Client: My target is a glycosyltransferase subfamily 4-like N-terminal domain-containing protein from Gammaproteobacteria: MGLKKVCIVAPIHIWDDVRVFKKQAVSLAKHGYDVTLIAKMPHELDKRTIDGVKLIRSKIAALGKIGRIIFIYKVFIQALQFKADIYHLHNPNTIPLVFLLKLFSKKVIYDTHEDYSKRLLFREWIPKRLRNVACKVVSTLEWLTANVTNRAIGTQDSVVKRLGKKAVLIGNSPRFNQSLIDRVDELKSEVSLKNDCFRLVYLGSINEPRGITDIVNSLERVNKERQVRLCLIGEISSNYLKILKALPGWKYVDFTGRLNQELAFAYVAQSDIGLIYIHDVGDHSSTDPNKLFEYMSFSKPYIASDFSSWKEKLEASKSGVFVKPAEPKLLAEAITQLAKNNDELERMGINGQLFVKSNNWEIEFLKLADIYSEIV

The starting design is a 71-residue minibinder: SEARRDLLRRLRPFLEPTVFPFDPEARRQLDRLQAAADAGDDGDDEGFRRFMRYAMRLWLGVAFLAVFAQQ

Here is the predicted structure of the unmutated complex.
Amino acid sequence: MGLKKVCIVAPIHIWDDVRVFKKQAVSLAKHGYDVTLIAKMPHELDKRTIDGVKLIRSKIAALGKIGRIIFIYKVFIQALQFKADIYHLHNPNTIPLVFLLKLFSKKVIYDTHEDYSKRLLFREWIPKRLRNVACKVVSTLEWLTANVTNRAIGTQDSVVKRLGKKAVLIGNSPRFNQSLIDRVDELKSEVSLKNDCFRLVYLGSINEPRGITDIVNSLERVNKERQVRLCLIGEISSNYLKILKALPGWKYVDFTGRLNQELAFAYVAQSDIGLIYIHDVGDHSSTDPNKLFEYMSFSKPYIASDFSSWKEKLEASKSGVFVKPAEPKLLAEAITQLAKNNDELERMGINGQLFVKSNNWEIEFLKLADIYSEIV
Amino acid sequence: SEARRDLLRRLRPFLEPTVFPFDPEARRQLDRLQAAADAGDDGDDEGFRRFMRYAMRLWLGVAFLAVFAQQ
């Protein structure tokens, strides 16, 4: 007896992409589907099976736009040969393939990860006078695509609304992994942090749009009232590191550089408050608060940028505090106030972990499974 | 042929809301070719091929826009 066959097409994505592979493909394979993923990968992984997912190397050349179009046609021929029961296509680069597959009566899901039309409003390579037109063209193209497919998937409410009735919101909810939490617990004793001070943590890319300058500047103000240090974890350019080191607040920073996931989470687990204080630039205010979910998974309260979309999702959970971005004085005030009440911090941490246990990828996957069951 | 009839029928949902308001001649051409195919008359082979090339150029335009949107 043959399982239902699924062909996932993400030809310009790296094969081990979190959303495409680690969450969706692996979960579908565990759910009983015969899953093949077409993506970018090292040659040695081609035709291998990893975590129940069959891998097929996307032979995308590093060619210009014309080369990518030719490549999409080649992917179409390859996809037809799989004779899959469902074709799940990721992002606008696959739109031409959507139309070809639907022309041949295939069952197709279009899954768009970002607000690609709105991103064009902020692209410097597009003349300002053309940005609104470009946005409308791409928005219309995605709308047409969603109307042609069997179902569409978006990661943001605004995108799902724009795509129409066939669209479902399947966000980038974090995986809740008890074995990871247990392994992190084992690593806590190996973390070299002083436990005699109030500890902030930032885990992620370190750059100016992510508000790290503001965080470091806030430390000078906070330390006039009480001893507080920041554990700063992530990758940073040498130029920006020089800038940060020149700030007065840098003397309160314990910088680790980039760490593997489990060790990084061990530092998070040893901290009191997680920080995500990103600027409201580009599409930051429209993104999912994935890093907040990571802090919450380890029962850590947070201070986050006060984006309305984040507050709508998380404020009722009472798991952290939201502060207007780019305001180091306001950030310092929030840190100082939270540091005064250990009982409230503990409650926020508990609330955050309970929220993630109820709002994780394993639960979000049920929406995807329903779509697949409906189509098949 | 049955294949030609089926292909023309499948193209209409894509073209009707997008192209035909801006190119009514394309609607007339599809209507003519569809009627002939439905009647079993494959006599206008050149007209069918011209329409398929037109549809291919539209698809290439979609492909270009999709690459552009992913930038």

What does the site look like?

Consultant: It is mostly helical and largely hydrophobic, including the target's Ile69, Pro96, Phe99, Leu103, Trp143 and Leu144. It also offers polar and charged residues such as Asn93, Lys65 and Arg68. All structures and outcomes here are computed, not measured.

Each trial is compared with the template, meaning the best design so far. At first that is the starting design, which cannot be placed on the target with confidence.

Client: What happens with Phe14 to Ile in the binder's first helix, together with Ala66 to Ile in its third?

Consultant: The pair ranks worse. One swap trades an aromatic ring for a smaller, branched side chain, and the other adds bulk in place of a methyl group. Neither design has a reliable pose, so contacts cannot explain the result or single out either swap.

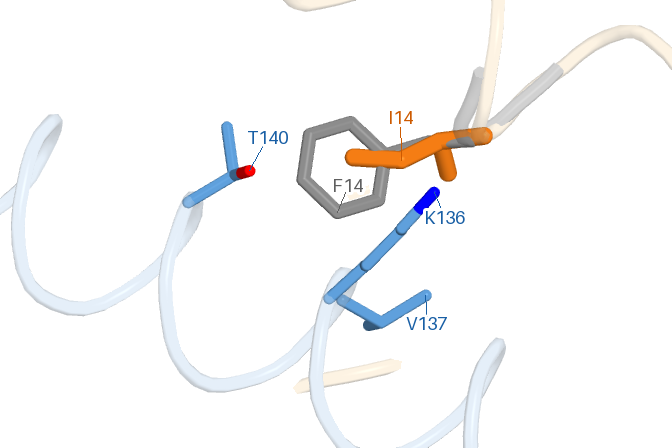
Phe14 to Ile, with the old binder laid onto the new pose, showing the old side chain in gray, the new one in orange and the target's Lys136, Val137 and Thr140 in blue. In every panel, a dashed line is a polar contact in that particular model; the text counts only contacts that most of the models share.

Client: How about Trp59 to Ile, in the third helix?

Consultant: That is predicted to be deleterious. Isoleucine remains hydrophobic but lacks tryptophan's broad ring and its hydrogen-bond donor. Either loss could matter, though the placement is too uncertain before and after to say which.

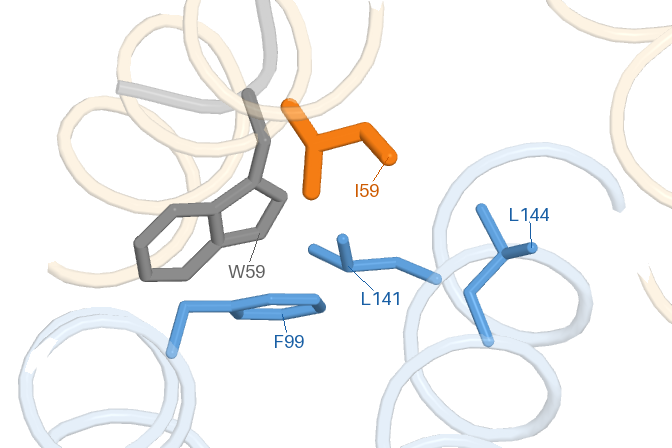
Trp59 to Ile, with the old binder laid onto the new pose, beside the target's Phe99, Leu141 and Leu144.

Client: And its neighbor, Leu60 to Phe?

Consultant: The swap is predicted to be neutral, so the template keeps leucine. One hydrophobic side chain replaces another, and the binder still has no well-defined position.

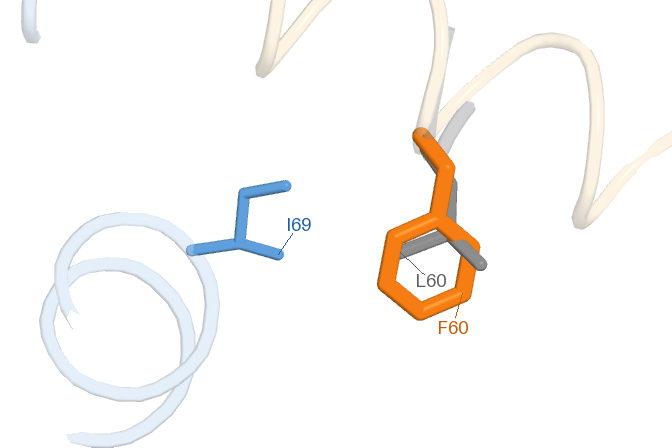
Leu60 to Phe, shown with the target's Ile69.

Client: What does Gln70 to Ser do, at the end of that helix?

Consultant: It ranks about the same and is not kept. Serine is polar like glutamine but has a shorter reach. With both poses unsettled, this says little about what the position could do in a formed interface.

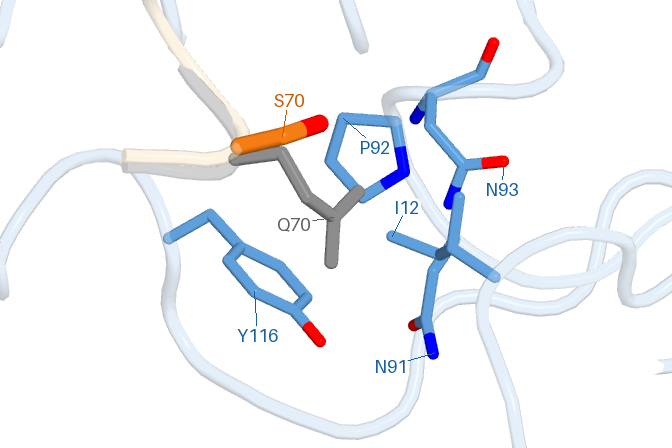
Gln70 to Ser, shown with the target's Ile12, Asn91, Pro92, Asn93 and Tyr116.

Client: What about Thr18 to Met, in the loop after the first helix?

Consultant: Predicted affinity is higher, and this becomes the template. The binder now takes a confident pose, with Met18 resting against the target's Leu144. A long, flexible, nonpolar side chain may help it settle there, although there are no reliable earlier contacts to compare.

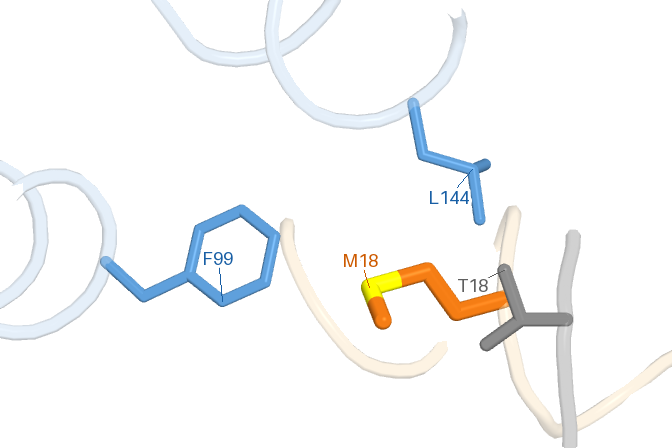
Thr18 to Met, shown with the target's Phe99 and Leu144.

Client: Suppose Arg10 to Leu in the first helix comes with Ala63 to Val in the third.

Consultant: That variant ranks far worse. In the template, Arg10 lies against the target's Leu103 and hydrogen-bonds to its backbone and to Ser105, while the binder's Ala63 meets the target's Pro96. After the swaps, the pose is no longer dependable. Leucine's side chain cannot make those hydrogen bonds, and valine may crowd the proline, but the trial does not separate these possibilities.

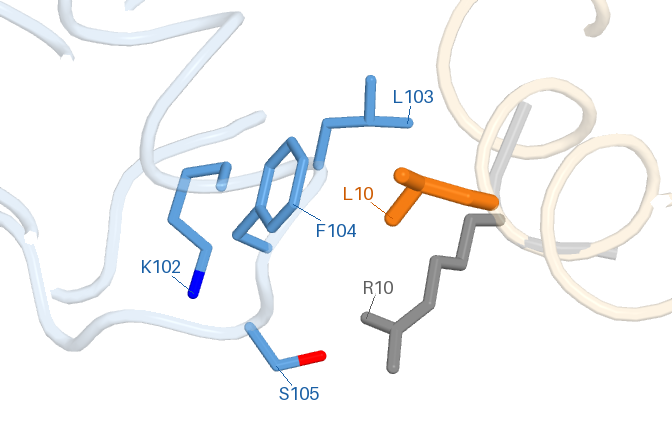
Arg10 to Leu, with the variant laid onto the earlier design's pose, beside the target's Lys102, Leu103, Phe104 and Ser105.

Client: How do Phe14 to Val in the first helix and Phe68 to Val in the third fare together?

Consultant: They are predicted to be beneficial, and both enter the template. Phe14 touches the target's Phe99, Lys102, Leu103 and Val148, and valine keeps all but Val148. At binder position 68, contact shifts from the target's Trp125 and Ala134 to its Leu120.

Elsewhere, Arg10 loses its hydrogen bond to the target's Ser105, and Met18 leaves the target's Leu144. The gain despite these losses suggests that smaller side chains fit more comfortably, but this trial alone credits neither swap.

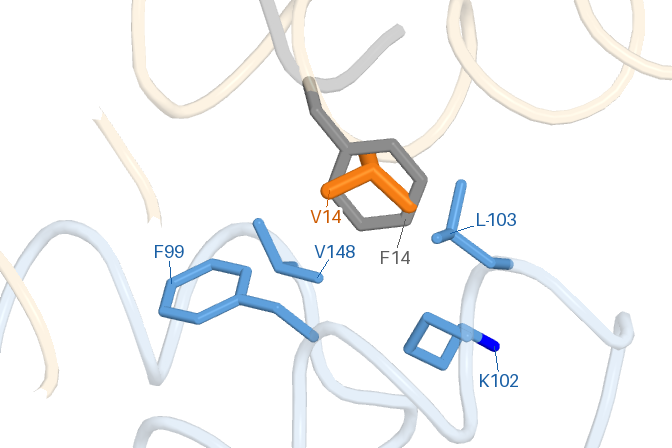
Phe14 to Val, shown with the target's Phe99, Lys102, Leu103 and Val148.

Client: What if Val68 to Phe is made by itself?

Consultant: Predicted affinity is lower, so valine stays. The ring keeps valine's contact with the target's Leu120 and adds Trp125, Ala134 and Val138, yet touching more of the target does not help. This isolates a preference for valine at position 68, perhaps because the ring disturbs how the rest of the helix sits.

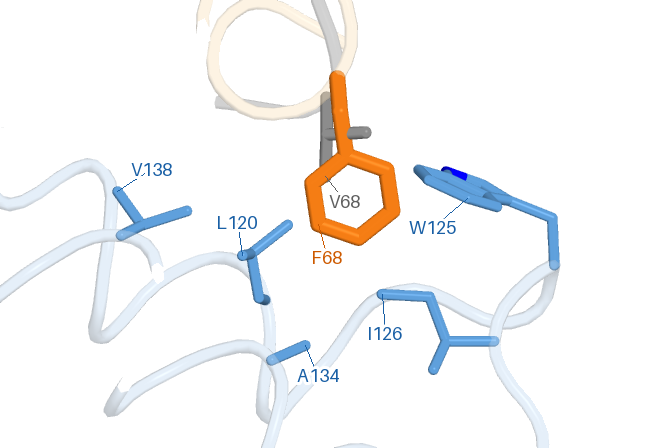
Val68 to Phe, shown with the target's Leu120, Trp125, Ile126, Ala134 and Val138.

Client: And Val14 to Phe combined with Gln70 to Tyr?

Consultant: The combination is predicted to be strongly deleterious. In the template, Val14 sits against the target's Phe99, Lys102 and Leu103. The binder's Gln70 touches the target's Ile12 and Asn93, hydrogen-bonding to both the side chain and backbone of that asparagine. The variant cannot be placed reliably.

Tyrosine is bulky and cannot reproduce an amide's bonding pattern, and Phe14 is compatible with a defined pose in an earlier template. That casts suspicion on Tyr70 without isolating it.

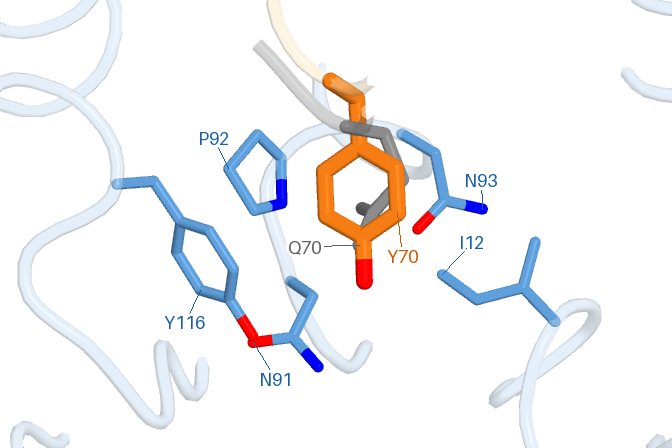
Gln70 to Tyr, shown with the target's Ile12, Asn91, Pro92, Asn93 and Tyr116.

Client: Back in the loop, what does Met18 to Thr do?

Consultant: It ranks far better and gives a new template. By this stage Met18 touches only the target's Phe99, whereas threonine reaches both Phe99 and Leu144. Its compact, branched shape may let the loop lie closer.

The same two residues rank in the opposite order when the binder carries Phe14 and Phe68. The preference at position 18 therefore seems to depend on the surrounding design, which is a reason to revisit a swap after other positions change.

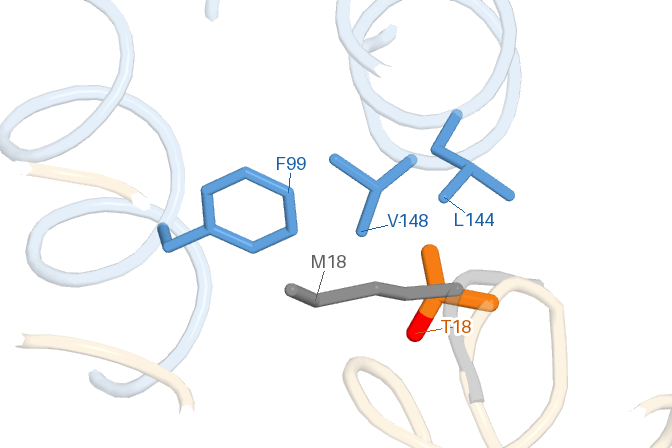
Met18 to Thr, shown with the target's Phe99, Leu144 and Val148.

Client: What about Leu60 to Asp, in the third helix?

Consultant: Predicted affinity is far lower. Leu60 only grazes the target's Ile69, yet with aspartate the pose becomes uncertain. So slight a contact hardly explains the size of the drop. Aspartate may weaken the helix or put a charge in nonpolar surroundings, and either would fit the neutral result for phenylalanine earlier.

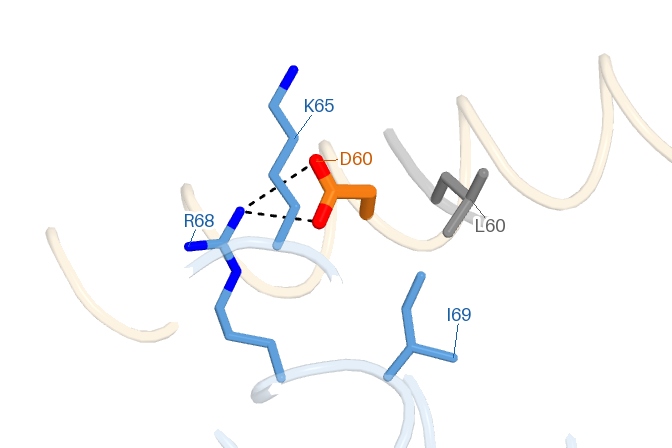
Leu60 to Asp, shown with the target's Lys65, Arg68 and Ile69.

Client: How does Trp59 to Arg compare with the template?

Consultant: It ranks far worse. Trp59 nestles among the target's Ile69, Ile72, Pro96 and Leu100 and hydrogen-bonds to the backbone of Pro96. With arginine, no convincing pose remains. Arginine can donate hydrogen bonds too, but its charge is probably costly in this hydrophobic patch. Since isoleucine also ranks worse in the starting design, the position appears to need more than hydrophobicity, likely the large ring and its donor.

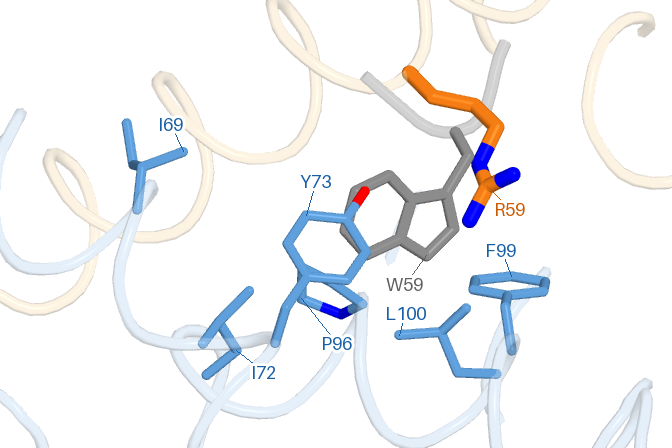
Trp59 to Arg, shown with the target's Ile69, Ile72, Tyr73, Pro96, Phe99 and Leu100.

Client: And Phe22 to Asn, in the binder's loop?

Consultant: That is predicted to be strongly deleterious. Phe22 leans on the target's Trp143, while asparagine finds no lasting contact. A small polar amide presumably cannot replace the packing between two aromatic side chains.

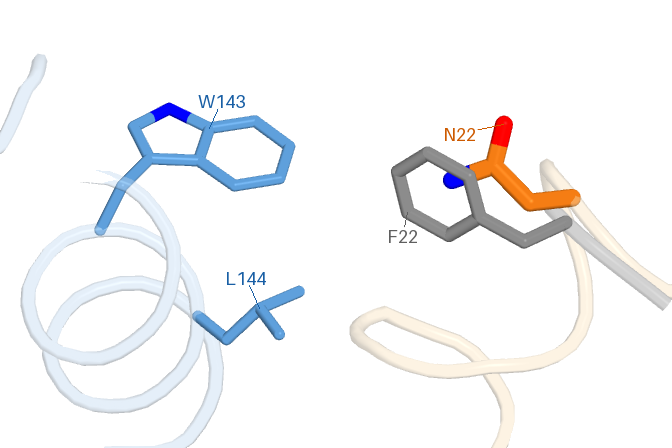
Phe22 to Asn, shown with the target's Trp143 and Leu144.

Client: What happens with Val67 to Asp, in the third helix?

Consultant: Predicted affinity is essentially unchanged, and the template keeps valine. Val67 lies against the target's Lys65 and Arg68. Aspartate instead forms a salt bridge with that arginine, and the binder's Val68 regains contact with the target's Leu120. These gains may simply offset the lost packing and the cost of drawing charged groups out of water.

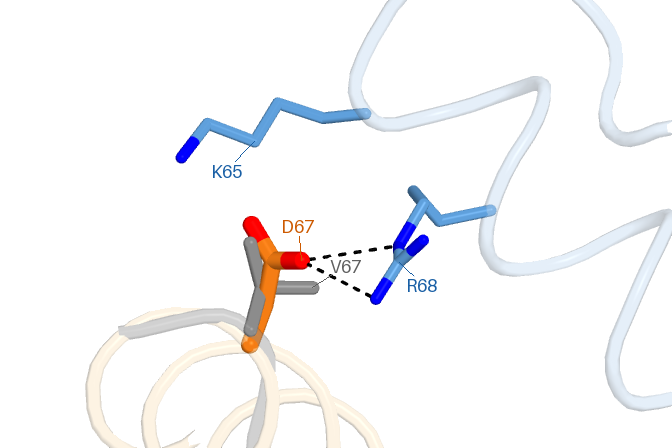
Val67 to Asp, shown with the target's Lys65 and Arg68.

Client: Which design ranks best overall?

Consultant: The one carrying Phe14 to Val and Phe68 to Val, with position 18 back at its starting threonine. It ranks far better than the start and has a confidently predicted interface. Its sequence is: SEARRDLLRRLRPVLEPTVFPFDPEARRQLDRLQAAADAGDDGDDEGFRRFMRYAMRLWLGVAFLAVVAQQ

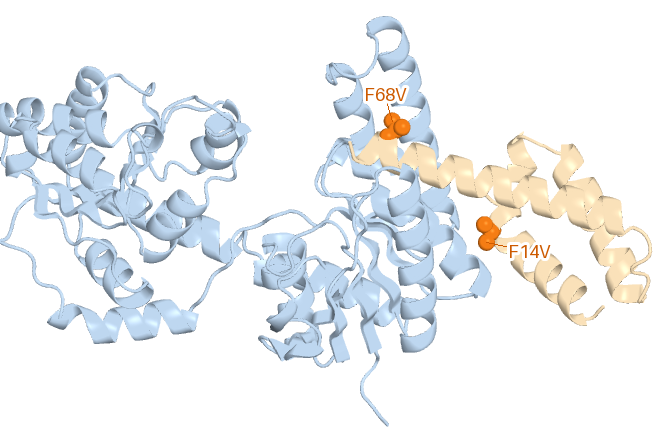
The whole final complex, with the target in pale blue, the binder in pale orange and the side chains that differ from the start, Val14 and Val68, as orange spheres.

Client: So what does this target want from a binder?

Consultant: The predictions favor a mostly hydrophobic third helix, with Trp59 in the patch around the target's Pro96 and Leu100. The binder's compact Val62, Ala63 and Ala66 also meet that proline, though none is varied alone. In the loop, the predictions favor aromatic Phe22 against the target's Trp143, and Thr18 against its Phe99 and Leu144 once binder positions 14 and 68 are valines.

Hydrogen bonds complete the modelled interface, from Arg10 to the backbone of the target's Leu103 and from Gln70 to the target's Asn93. Both look worth keeping, although the evidence comes from paired swaps.

The predictions argue against charge at binder positions 59 and 60, a small polar residue at 22 and a bulky ring at 68. Aspartate is tolerated at 67, facing the target's Arg68, but brings no predicted gain.